# Editing a nanobody against a DUF2490 domain-containing protein

Target, from a Saprospiraceae bacterium: MNRMNKMRIYKVLILLLFLQPIFTHAQQSEMGNWLMYFGTNKINENFSIHTEIQYRNHTLIPNNVEQLLLRVGLNYHFSNKAFTTAGYAYIPSYVFESKQKNPEVTEHRVWQQFILTNKIGRVKFEHRYRLEQRWVNQSYKNRFRYRLMFFVPFNKNRIEKGTLFLGLYDEIFINDNKVFFDRNRLYVALGYQFHKAASVQIGTLNQRVNDFDKWYLQAALVFNTDWRNKTKE

Starting nanobody (VHH): QVQLQESGGGLVQPGGSLRLSCAASGSIASYHYVGWYRQAPGKQREPVAISTLSGRTYYAEPVKGRFTISRDNAQNKVYLQMNSLKPEDTAVYYCWLLNLSVSLDSWGQGTQVTVSS

Residues are numbered sequentially along each chain, not by an antibody scheme. Every structure and binding outcome here comes from computation, and none has been measured.

The site spans strands and loops of the target. In the starting model, the binder's CDR1 reaches Glu66, Val95 and Phe212, CDR2 meets Ser29, Glu30, Phe96 and Phe212, and CDR3 contacts a stretch that includes Glu66, Arg183 and Val209.

## 1. Serine 101 to arginine

Swap serine 101 for arginine and the nanobody ends up a weaker binder in the prediction. This CDR3 serine hydrogen-bonds to target Glu66 and, through its backbone, to Gln67. With arginine, the complex cannot be modelled reliably. The long side chain may be too bulky here, even with an acid nearby.

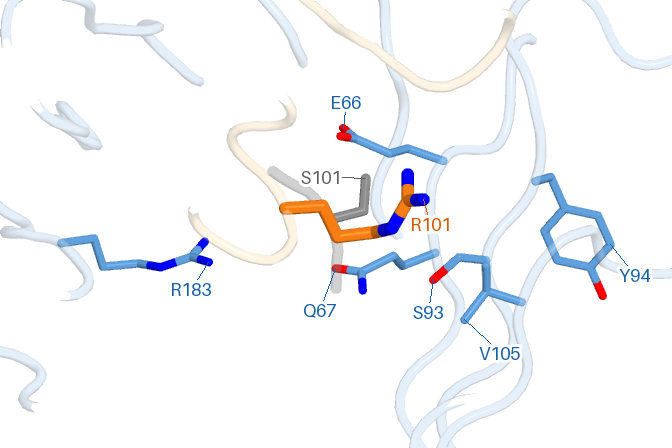
Serine 101 to arginine near target Glu66, Gln67 and Arg183, with the old side chain gray, the new one orange and target residues blue. The close-ups each come from a single predicted structure, whose polar contacts are dashed; the text counts only contacts that most of the models share.

## 2. Tyrosine 33 to phenylalanine, serine 101 to aspartate

After tyrosine 33 to phenylalanine and serine 101 to aspartate, predicted binding deteriorates. No dependable binding geometry emerges. Phenylalanine lacks the hydroxyl with which Tyr33, in CDR1, can bond to the backbone of target Asp213, while aspartate could repel target Glu66. Either edit may be responsible.

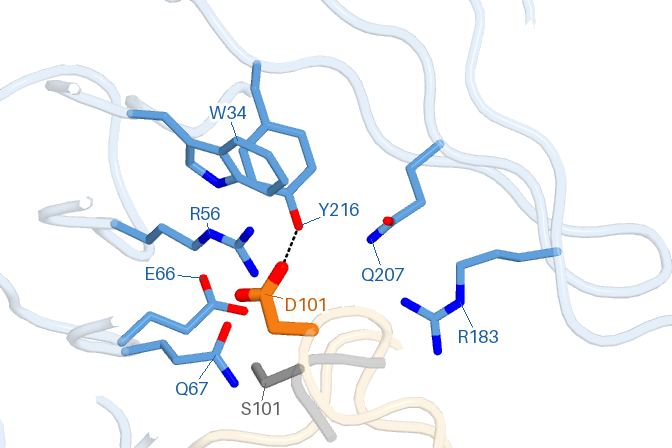
Serine 101 to aspartate, with target Glu66, Gln67 and Arg183.

## 3. Serine 54 to asparagine

Introduced into CDR2, serine 54 to asparagine conserves the predicted affinity. Both side chains hydrogen-bond to target Glu30, and asparagine also rests against it, apparently to no advantage. The starting design stays.

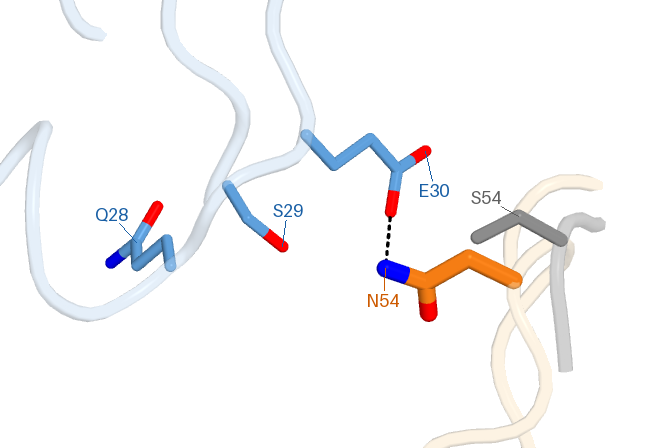
Serine 54 to asparagine beside target Ser29 and Glu30.

## 4. Leucine 53 to arginine

The computed outcome for leucine 53 to arginine is a wash against the best design so far. Both residues lie against target Phe96, so arginine's hydrocarbon stem probably substitutes for leucine. Its charge sits near target Lys214 without evident net cost. Leucine is retained.

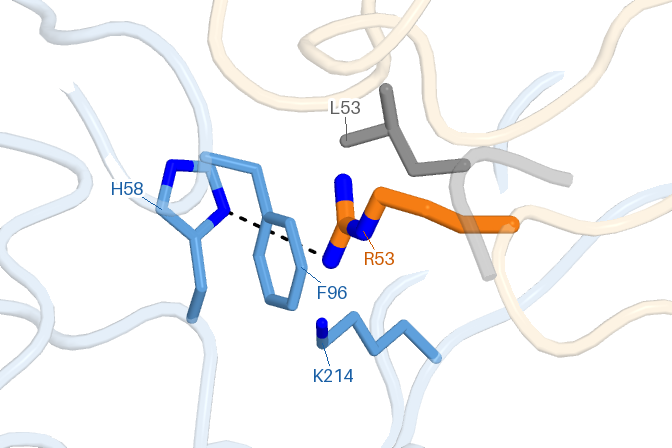
Leucine 53 to arginine, with target His58, Phe96 and Lys214.

## 5. Leucine 104 to isoleucine

If leucine 104 becomes isoleucine, the binder is expected to bind equally well. These similarly sized hydrophobic residues both contact target Val136 and Lys141 from CDR3. The edit is not kept.

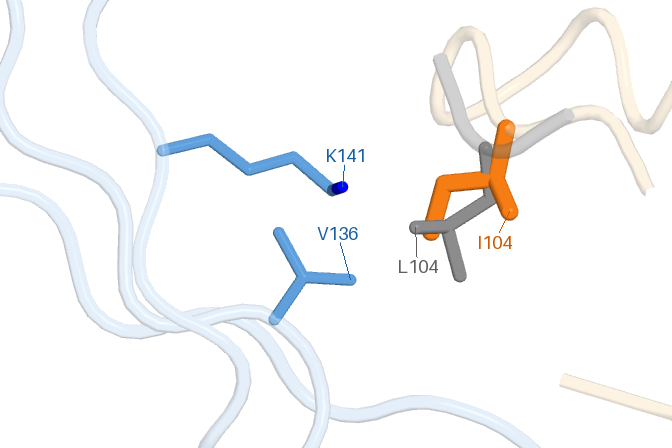
Leucine 104 to isoleucine against target Val136 and Lys141.

## 6. Histidine 32 to glutamate

Swap histidine 32 for glutamate and the model gives a stronger binder. This CDR1 position trades a hydrogen bond with target Glu66 for one with His58 and a salt bridge to Lys214. Binder Tyr31 also gains a bond to target Glu104. The salt bridge plausibly outweighs repulsion from the nearby Glu66. This candidate becomes the best design so far.

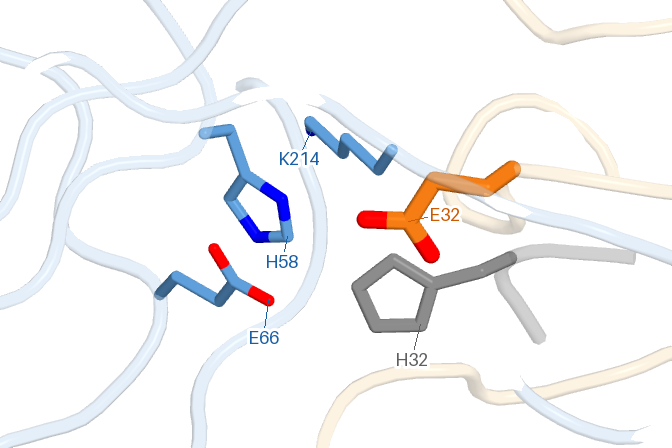
Histidine 32 to glutamate among target His58, Glu66 and Lys214.

## 7. Tyrosine 33 to histidine, serine 103 to isoleucine

With tyrosine 33 to histidine and serine 103 to isoleucine, predicted binding deteriorates sharply. The binder's placement becomes uncertain. Histidine may be too short to reproduce tyrosine's contacts with target Phe212 and Asp213, and isoleucine lacks the hydroxyl that Ser103, in CDR3, offers target Arg183. Their effects cannot be separated, and both are dropped.

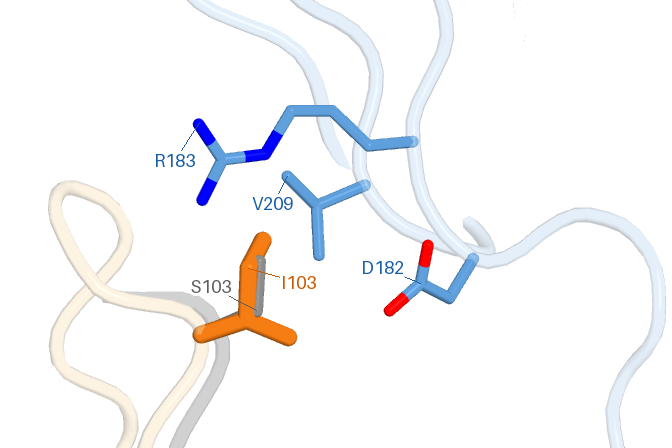
Serine 103 to isoleucine near target Asp182, Arg183 and Val209.

## 8. Leucine 100 to asparagine, serine 101 to arginine

Introduced together, leucine 100 to asparagine and serine 101 to arginine compromise the predicted affinity. Asn100 keeps its backbone bond to target Arg183 and its contact with Val209, but no longer touches Lys214. Arg101 lies against target Glu66 and Gln67 without any of serine's hydrogen bonds. That fits candidate 1, although asparagine may share the cost. Neither edit is kept.

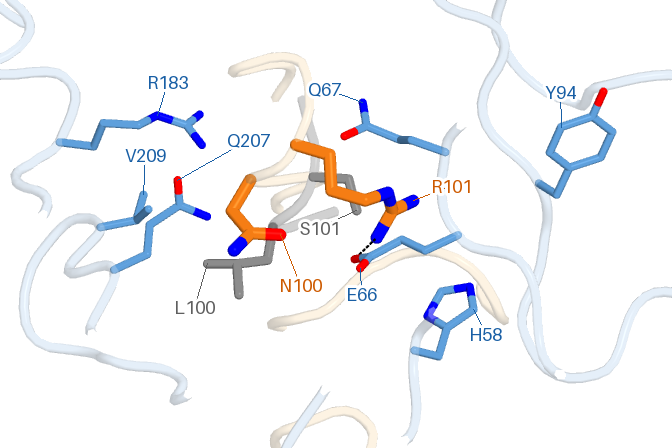
Leucine 100 to asparagine and serine 101 to arginine, with target Glu66, Gln67, Arg183 and Val209.

## 9. Leucine 100 to isoleucine

For leucine 100 to isoleucine, the predicted result is a draw with the best design so far. The backbone bond to target Arg183 and the contact with Val209 persist, while the side chain touches Asp213 instead of Lys214. Binder Tyr31 loses its bond to target Glu104, which therefore seems dispensable. Leucine stays.

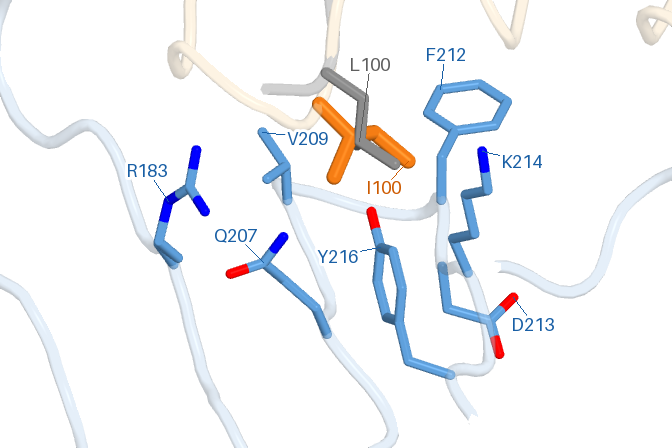
Leucine 100 to isoleucine, with target Arg183, Val209, Asp213 and Lys214.

## 10. Isoleucine 50 to asparagine, arginine 56 to leucine

If isoleucine 50 becomes asparagine and arginine 56 becomes leucine, modelled binding is about as good as before. In CDR2, position 50 exchanges packing against target Phe212 for a hydrogen bond to Gln27, possibly an even trade. Position 56 only grazes target Gln28 with either residue. The pair is not adopted.

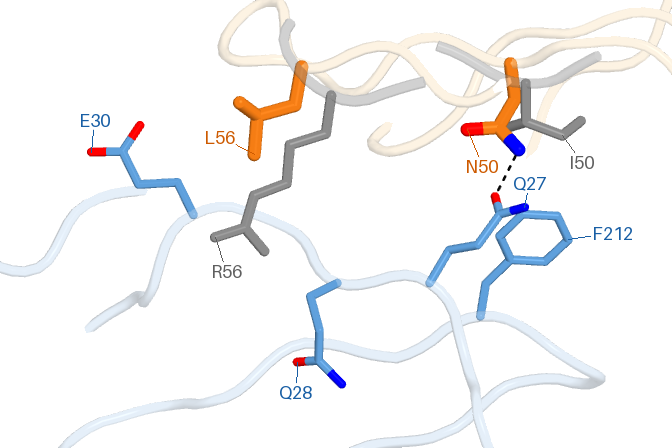
Isoleucine 50 to asparagine and arginine 56 to leucine, with target Gln27, Gln28 and Phe212.

## 11. Tyrosine 58 to asparagine, valine 102 to leucine

Swap tyrosine 58 for asparagine and valine 102 for leucine, and the predicted binding is stronger. In CDR3, Val102 only brushes several target residues, whereas the longer leucine settles against Val105. In CDR2, Tyr58 has no consistent contact by this stage, and asparagine just reaches target Gln27.

Elsewhere, binder Ala29 gains a backbone-to-backbone hydrogen bond with target Phe96, while binder Ser101 lets go of Gln67. The binder may be seated better overall, but neither edit can take the credit alone. Both carry forward.

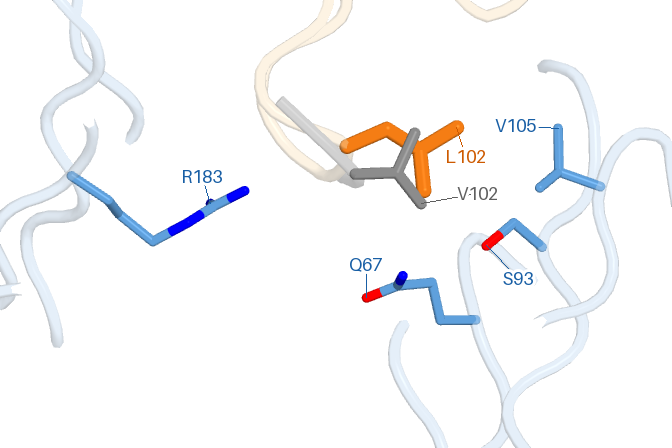
Valine 102 to leucine, with target Gln67, Ser93, Val105 and Arg183.

## 12. Serine 30 to phenylalanine

After serine 30 to phenylalanine, computed binding improves. This CDR1 serine touches only target Val95, while the ring spreads across Ser93, Tyr94, Val95, Glu104 and Val105. Covering this partly hydrophobic patch probably explains the gain. Binder Tyr33 also adds a hydrogen bond to the backbone of target Gln27. This is now the best design so far.

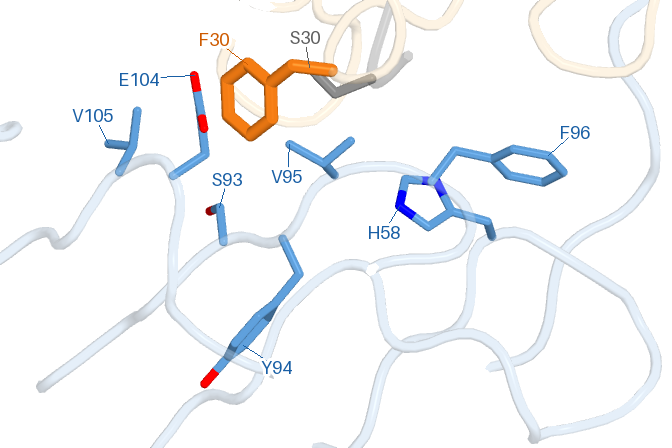
Serine 30 to phenylalanine, with target Ser93, Tyr94, Val95, Glu104 and Val105.

## 13. Serine 54 to asparagine

Introduced into this later design, serine 54 to asparagine leaves the predicted affinity about level. Asparagine still touches target Glu30 but loses the hydrogen bond, and binder Ser27 gains a contact with target Val95. The bond seems not to be essential. Serine remains.

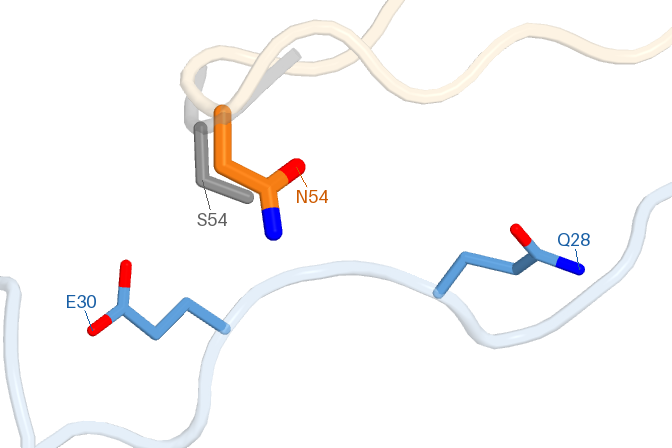
Serine 54 to asparagine near target Gln28 and Glu30.

## 14. Isoleucine 50 to valine

Against the best design so far, isoleucine 50 to valine is computed to be a wash. Valine is one carbon smaller yet still reaches target Phe212. Together with candidate 10, this suggests a tolerant position. Isoleucine is kept.

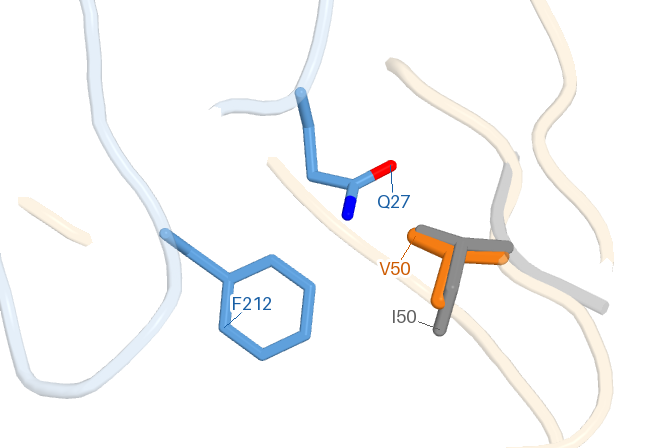
Isoleucine 50 to valine, with target Gln27 and Phe212.

## 15. Tyrosine 33 to aspartate

If tyrosine 33 becomes aspartate, the binder is predicted to bind far worse. Tyrosine lies against target Gln27 and Phe212 and hydrogen-bonds to the backbones of Gln27 and Asp213. Aspartate loses all of this and bonds to Ser29 instead. Binder Glu32 also parts from target Ser29, and binder Ile50 from Phe212, suggesting that the ring supports its neighbours' contacts. The edit is dropped.

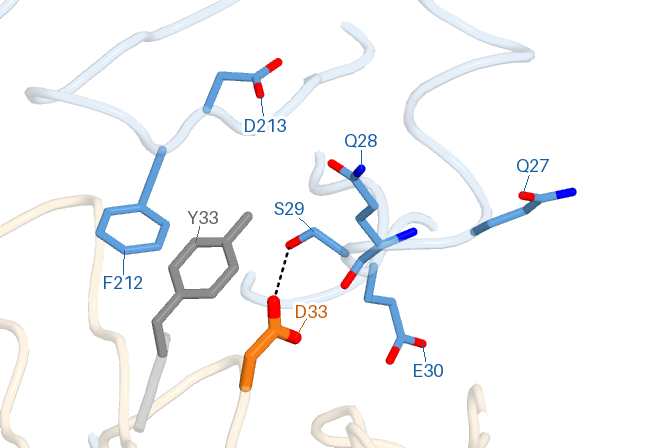
Tyrosine 33 to aspartate, with target Gln27, Ser29, Phe212 and Asp213.

## The final design

The best design overall is candidate 12: QVQLQESGGGLVQPGGSLRLSCAASGSIAFYEYVGWYRQAPGKQREPVAISTLSGRTNYAEPVKGRFTISRDNAQNKVYLQMNSLKPEDTAVYYCWLLNLSLSLDSWGQGTQVTVSS

It carries serine 30 to phenylalanine, histidine 32 to glutamate, tyrosine 58 to asparagine and valine 102 to leucine. It is predicted to bind far better than the start, with a confidently modelled interface.

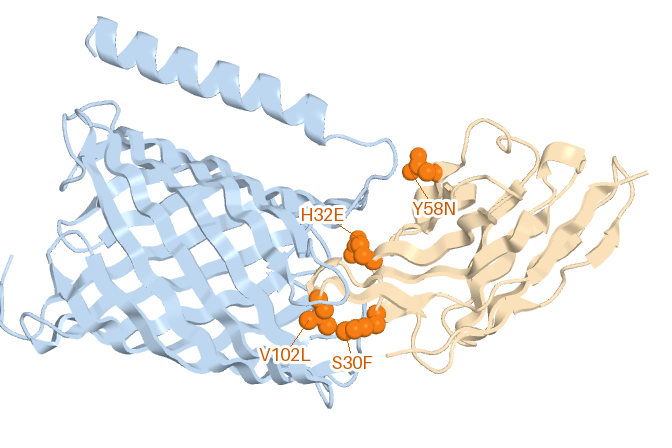
The final complex, with the target pale blue, the binder pale orange and side chains that differ from the start as orange spheres.

## What this target wants from a binder

In CDR1, the predictions favor a large aromatic residue at binder position 30 over the patch around target Val95, an acid at 32 facing Lys214, and tyrosine at 33 against Phe212.

In CDR3, they favor a small hydrogen-bonding serine at 101 beside target Glu66. Leucine or isoleucine suits 100, near Val209, and 104, near Val136. Leucine at 102 against Val105 is supported only together with asparagine at 58. In CDR2, positions 50, 53, 54 and 56 tolerate the substitutions tried without predicted gain.

The predictions argue against aspartate at 33 and arginine at 101. Phenylalanine or histidine at 33, asparagine at 100, aspartate at 101 and isoleucine at 103 warrant caution, though each appears only within a pair of edits predicted to weaken binding.